The starting design is a 72-residue helical minibinder that sits against ArsD, the arsenical resistance operon trans-acting repressor from Bacteroidota.

Target sequence: MLDLKLDNRKIMKIYDSALCCPTGLCGVNIDPELMRIAIVVETLKRKGIPVVRYNLKDNPQVYIDTKVVNECLMKETADVLPIITLDDEVVLTKQYPSNAQIAEWLNVKEEELTVKK

Starting binder sequence: SSEFFRTFARLDDEVLRRKSRELERLREQGAGLREYRRLFRELKNAEVKNERAKKILLAAIDEMIKIVEANQ

The predicted pose of the binder on its target:
Amino acid sequence: MLDLKLDNRKIMKIYDSALCCPTGLCGVNIDPELMRIAIVVETLKRKGIPVVRYNLKDNPQVYIDTKVVNECLMKETADVLPIITLDDEVVLTKQYPSNAQIAEWLNVKEEELTVKK
Amino acid sequence: SSEFFRTFARLDDEVLRRKSRELERLREQGAGLREYRRLFRELKNAEVKNERAKKILLAAIDEMIKIVEANQ
């Protein structure tokens, strides 16, 4: 039985900063961590595993309304972003999770989160 | 994207509506560090109806400050 939605009860949500380039390929500088996360998110979506990604610029209402996220936005700064939640509980701030962490959280094999030839 | 500014334009909070329009104008003008820092101080010290939304606008201004600082 392949990794399907039925086995992944937790939903990972990523709350990016306004300045985040979701592909890692925007502008002159390439950000390998953003590229890695973009690949992981796309892979999870292709597997039918729920994952949601928000950006402060595009989705400000969600950051206003989501209590755990709004409370993490400490005094007047975005330094806490990204914020990562599993089922609306904060599990990581200031950095994106590793492929090993995501694999553990969502019950997938880590090797399935990387691009294969 | 203009969705950020549309969200703030719809808030029932005159101060936040006004300050978000000023942020939009500063971005369009390519404003310097002095102008963004002034906007940040003004908003930080302002009384608002929606404290959650105030945090979000302050965070957005802070990100602009960091961009301008990085570019010198």

The binder presents helices 1 and 4. On helix 1, F4 and T7 lie against target P60, F8 meets target I64, and the F4 backbone hydrogen-bonds to that of target K57. On helix 4, R52, A53 and I56 gather around the same I64. Farther along, binder E63 rests on the target's S17–L19 loop and binder K66 forms a salt bridge with target D79. All structures and outcomes here are computed, and none has been checked by experiment.

## Variant 1: A53D

A53D is predicted to destabilize the complex severely. In the starting design, this helix 4 alanine rests against target I64; with aspartate, the model finds no convincing placement for the binder. The likely cost is pressing a carboxylate, which needs water or a polar partner, onto a hydrocarbon side chain.

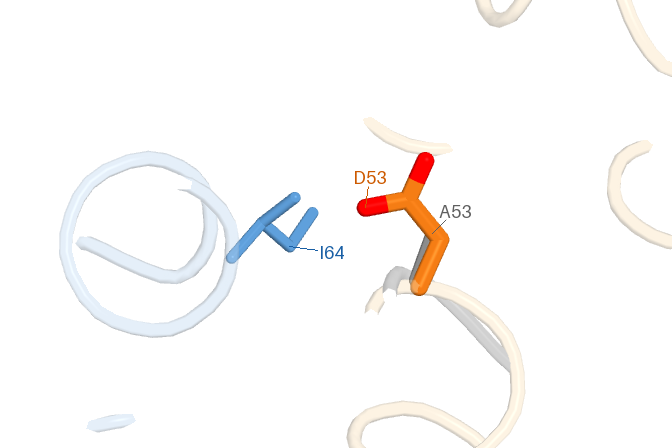
A53D overlaid on the earlier design's pose beside target I64, with the old side chain gray, the new one orange and target residues blue. These views use one predicted model apiece and draw its polar contacts as dashes; the discussion ignores those that don't recur across predictions.

## Variant 2: I56V

I56V outperforms the starting design in silico and becomes the incumbent. Both side chains reach from helix 4 to Y63 and I64 on a target helix. Valine keeps the branched, nonpolar character with one carbon fewer, so it may fit more easily, although the unchanged partners leave the reason open.

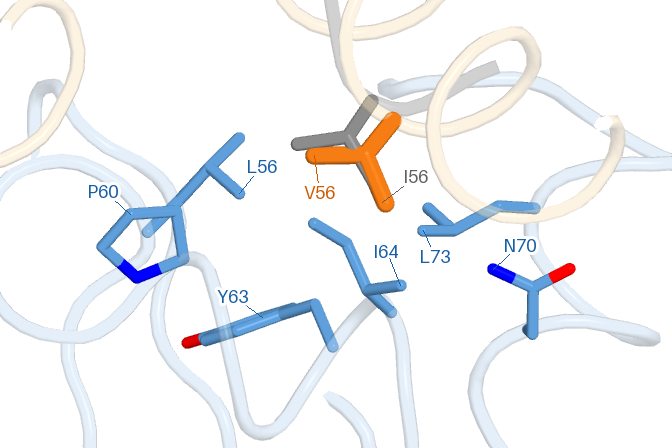
I56V among target L56, P60, Y63, I64, N70 and L73.

## Variant 3: T7E

T7E is expected to hurt badly. The helix 1 glutamate still lies on target P60, as threonine does, but binder R52 loses its hydrogen bond to the backbone of target D65. A proline ring offers nothing to compensate a charge, and the mismatch may disturb how the binder seats.

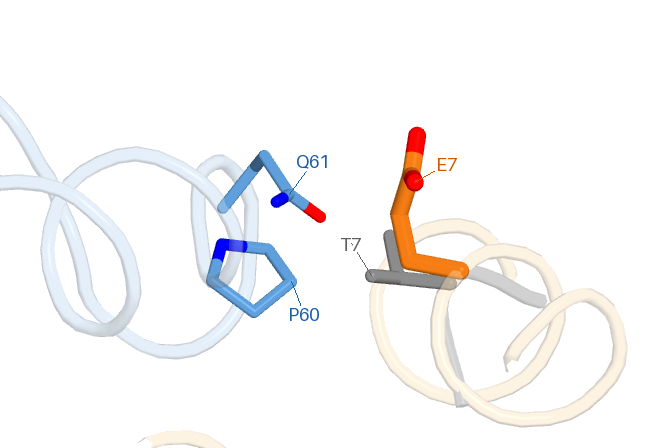
T7E beside target P60 and Q61.

## Variant 4: V56S

With V56S, the binder is far less likely to bind, by the model. Valine's contact with target Y63 and I64 gives way to a complex with no reliable arrangement. Serine is smaller and polar, and presumably covers this hydrophobic patch poorly.

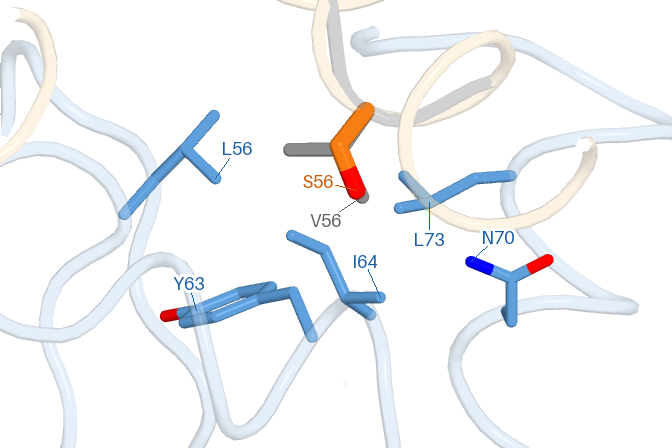
V56S superimposed on the earlier design's pose, near target L56, Y63, I64 and L73.

## Variant 5: A53V/K55M

The pair A53V/K55M underperforms the incumbent in silico. Both helix 4 positions keep the partners they have there, target I64 for 53 and target M74 for 55, yet binder F8 comes off I64 and binder D62 off target T77. The bulkier valine could be propping the surfaces apart, but its effect is not separated from methionine's.

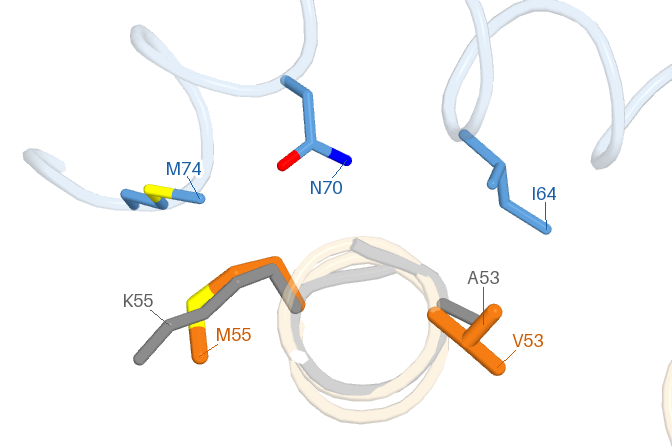
A53V/K55M with target I64, N70 and M74.

## Variant 6: R52Q/A53Y

R52Q/A53Y is predicted to be strongly deleterious. In the incumbent, R52 runs along target I64, K67 and N70 and hydrogen-bonds to the D65 backbone, while binder A53 abuts I64. The variant cannot be placed with confidence. Glutamine's shorter reach and tyrosine's large ring are both plausible causes.

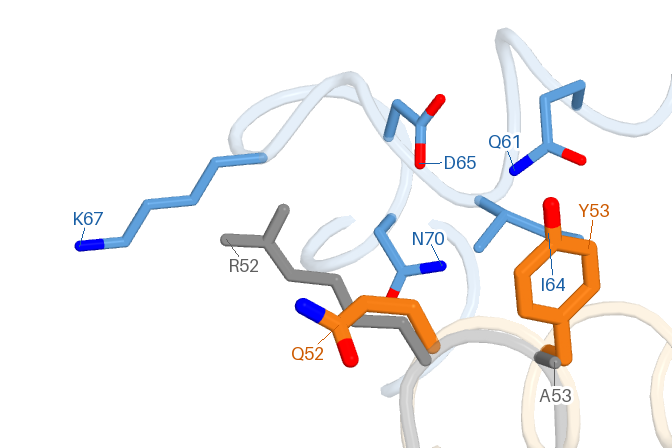
R52Q/A53Y laid onto the earlier design's pose, with target Q61, I64, D65, K67 and N70.

## Variant 7: R52K

R52K is predicted to be neutral and is not kept. Lysine retains the contact with target N70, including the hydrogen bond from its own backbone, but gives up arginine's interactions with target I64, D65 and K67. Those appear dispensable, at least while a long, positive side chain remains.

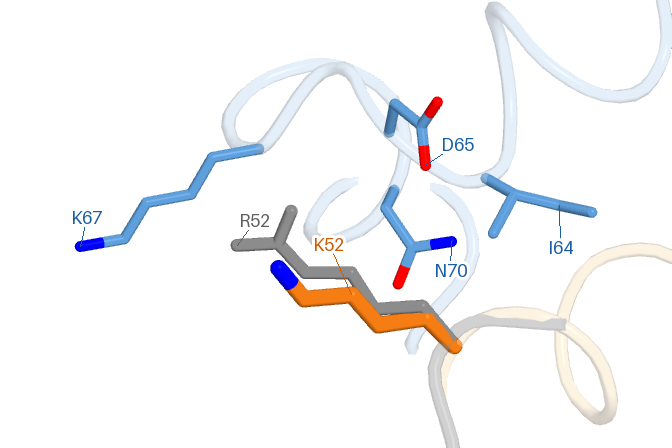
R52K alongside target I64, D65, K67 and N70.

## Variant 8: K66Y

K66Y performs about as well as the incumbent in silico, so lysine stays. The salt bridge from late helix 4 to target D79 disappears, and tyrosine only grazes target L19. The bridge probably contributes little, as is common for ion pairs that compete with water.

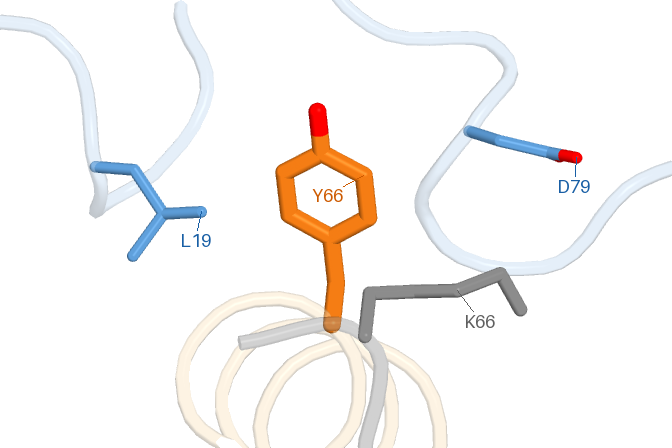
K66Y with target L19 and D79.

## Variant 9: T7F/K66S

Together, T7F/K66S are expected to hurt. Phenylalanine extends threonine's contact with target P60 to Q61 and I64, while serine loses the bridge to target D79 and finds no lasting partner. Binder F8 leaves I64, and binder R52 loses its bond to the target D65 backbone. Since K66Y sheds the bridge without penalty, the new ring displacing its neighbours is the likelier explanation, though it is not tested alone.

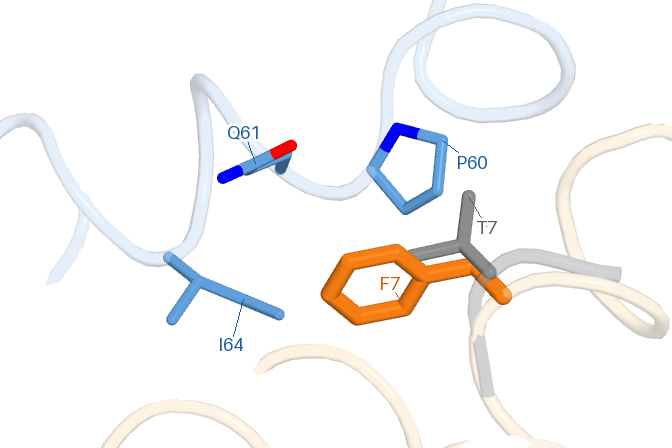
T7F against target P60, Q61 and I64.

## Variant 10: A53F

A53F underperforms by a wide margin in silico. Phenylalanine touches target I64 as alanine does, but binder F8 no longer reaches that residue. This single mutation suggests that size matters at 53 even without a charge: there seems to be too little room for a ring.

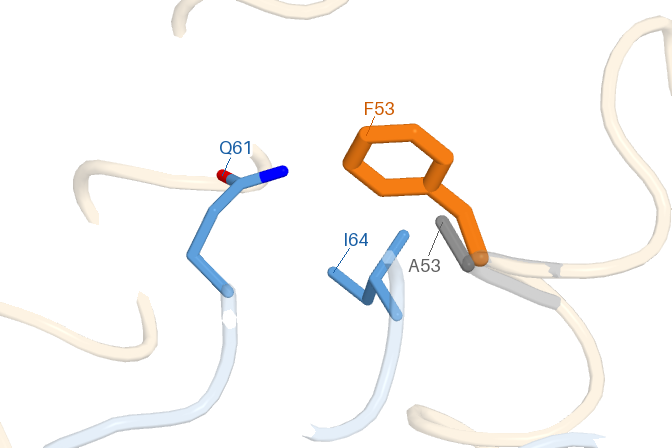
A53F beside target Q61 and I64.

## Variant 11: A60Y

A60Y is predicted to stabilize the complex and joins I56V in the incumbent. Alanine at this helix 4 position makes no consistent contact, whereas tyrosine reaches A18 in one target loop and L56 and K57 in another. The ring probably fills vacant space between the proteins, offering a broad face to nonpolar groups such as the lysine's hydrocarbon stem.

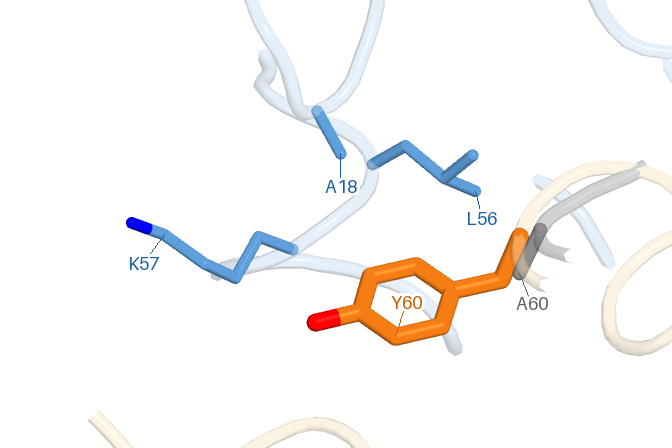
A60Y with target A18, L56 and K57.

## Variant 12: S1N/F4Y

By the model, S1N/F4Y is less likely to bind than the new incumbent. Neither serine nor asparagine at the binder's N terminus holds a contact in this background. Tyrosine keeps phenylalanine's partners, target L56, K57 and P60, but loses the backbone hydrogen bond with K57. Binder F8 and D62 also leave target I64 and A78, respectively, while binder F40 picks up target E76. The added hydroxyl may shift helix 1, although S1N cannot be excluded.

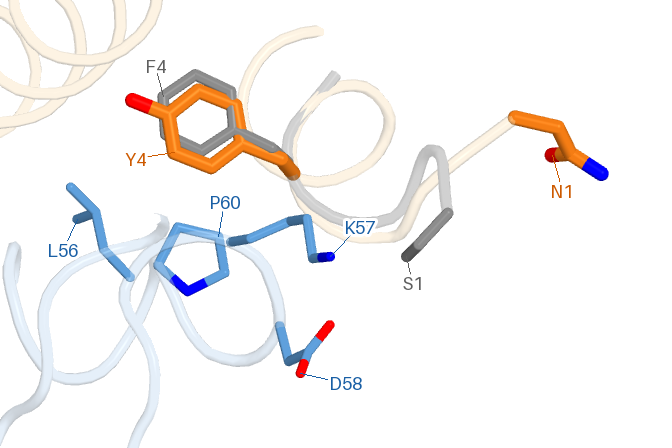
S1N/F4Y with target L56, K57, D58 and P60.

## Variant 13: A53I/D62N

A53I/D62N is predicted to destabilize the complex greatly. Isoleucine stays on target I64. Asparagine removes a negative charge near target D79 and trades aspartate's hydrogen bond with target T77 for one to the A78 backbone, while binder E63 loses its bond to target S17. Crowding at 53 would agree with A53F, but the rearranged polar contacts may also contribute.

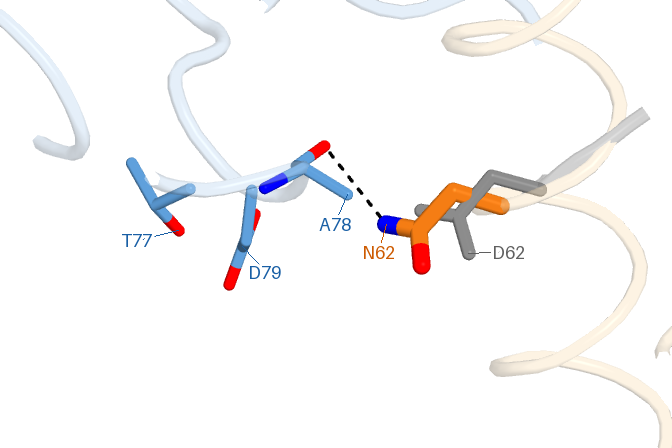
D62N near target T77, A78 and D79.

## Variant 14: V56E

V56E is expected to hurt severely. Where valine nestles against target Y63 and I64, glutamate leaves the model without a dependable binding mode. Read alongside V56S, this suggests the site needs a nonpolar side chain, and burying a charge there would be costly.

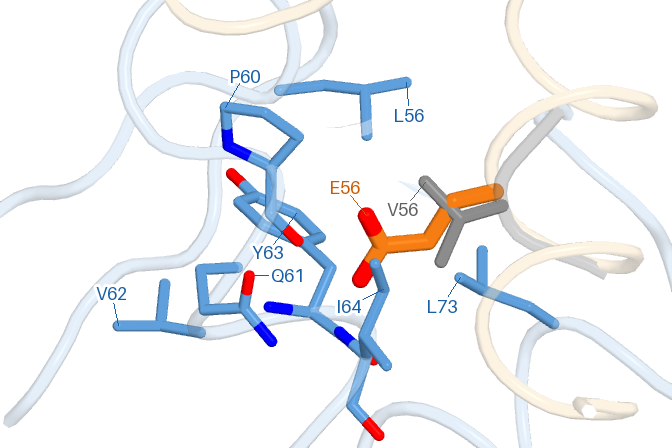
V56E overlaid on the earlier design's pose, amid target L56, P60, Y63, I64 and L73.

## Variant 15: K55A/I67E

K55A/I67E is predicted to be beneficial, and both helix 4 mutations pass into the incumbent. Alanine keeps the contact with target M74 but drops lysine's hydrogen bond to target N70, and glutamate lies on target L19 as isoleucine does. Binder E63 gains a hydrogen bond to the L19 backbone, while binder D62 packs less against target T77. The helix may settle better against the loop, but neither mutation can be credited alone.

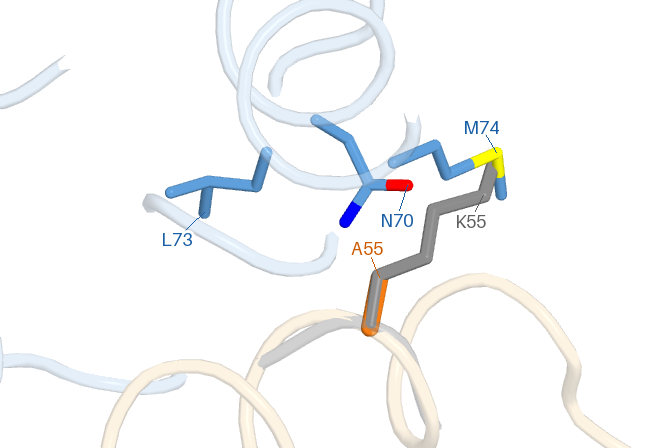
K55A beside target N70, L73 and M74.

## Variant 16: A59W

In silico, A59W underperforms the incumbent. Alanine, midway along helix 4, touches target T77 and A78; tryptophan spreads further, over L73, E76, D79 and V80. Binder R52 gains target M74, but binder D62 loses its T77 hydrogen bond and A78 contact as it leaves the like-charged D79. The indole apparently gains surface at the expense of its neighbour's fit.

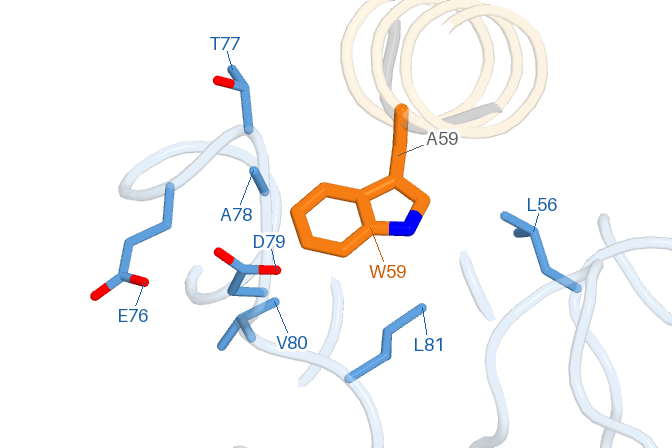
A59W with target L56 and the stretch from E76 to L81.

## Variant 17: F8D

F8D is predicted to be deleterious. Phenylalanine covers target I64, while aspartate has no stable partner. Helix 1 also loses the F4 backbone bond to target K57 and the T7 contact with target P60. On helix 4, Y60 leaves target L56, V56 gains target L56 and P60, and R52 bonds to the I64 backbone. The binder seems to shift once helix 1 loses this hydrophobic support.

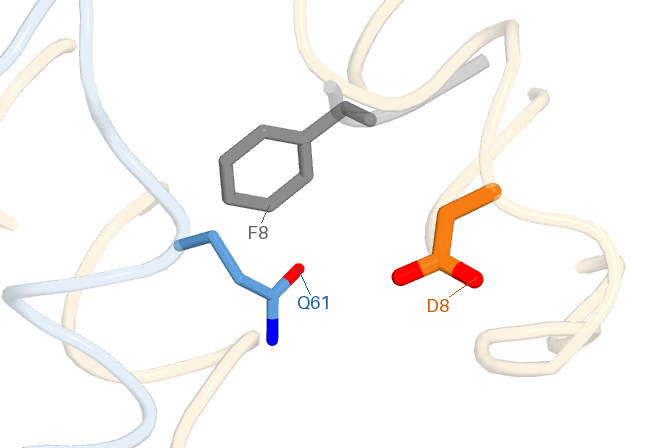
F8D near target Q61, with the old binder laid onto the new pose.

## Variant 18: A53G

A53G is expected neither to help nor to hurt, and alanine is retained. Glycine only brushes target I64, but binder L11 now meets that residue and binder T7 reaches target Q61, while binder E63 loses its bond to the target L19 backbone. Closer approach of helix 1 may compensate for the missing methyl group.

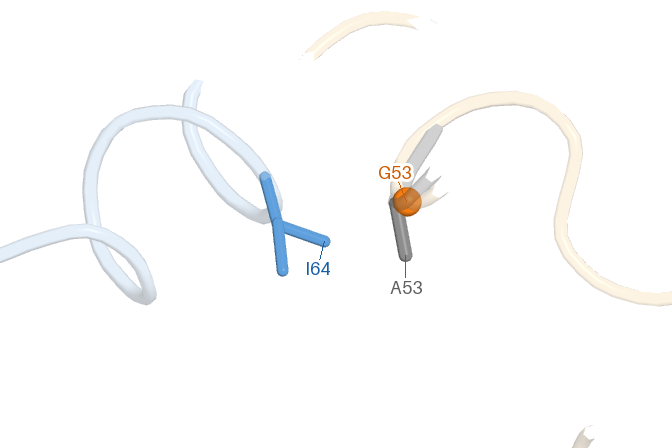
A53G next to target I64.

## The final design

The best design in the series carries K55A/I56V/A60Y/I67E. By the model, it is far more likely to bind than the starting design, and its interface is predicted with confidence.

Final binder sequence: SSEFFRTFARLDDEVLRRKSRELERLREQGAGLREYRRLFRELKNAEVKNERAKAVLLAYIDEMIKEVEANQ

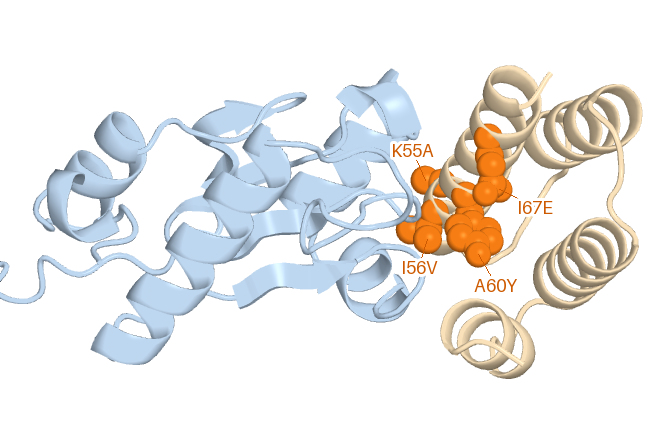
The whole final complex, with the target pale blue, the binder pale orange and side chains that differ from the start as orange spheres.

## What this target wants

The predictions favor a closely fitted nonpolar surface over target P60, Y63 and I64. On binder helix 1, that means phenylalanines at 4 and 8, threonine at 7, and an intact backbone hydrogen bond from F4 to target K57. On helix 4, position 53 does best as alanine or glycine, and 56 as a compact hydrophobe, with valine ahead of isoleucine. Added bulk is favored at binder position 60, where tyrosine spans target A18, L56 and K57.

Toward the end of helix 4, the favored design is more polar, with D62 bonding to target T77 and E63 to the target's S17–L19 loop, though neither is tested alone. Binder A55 and E67 are favored as a pair, and there is latitude for lysine at 52 or tyrosine at 66.

The predictions argue against acidic residues at binder positions 7, 8, 53 and 56, serine at 56, larger side chains at 53 and tryptophan at 59. A bigger residue is expected to help where it fills open space, and to hurt where it dislodges neighbours that already fit.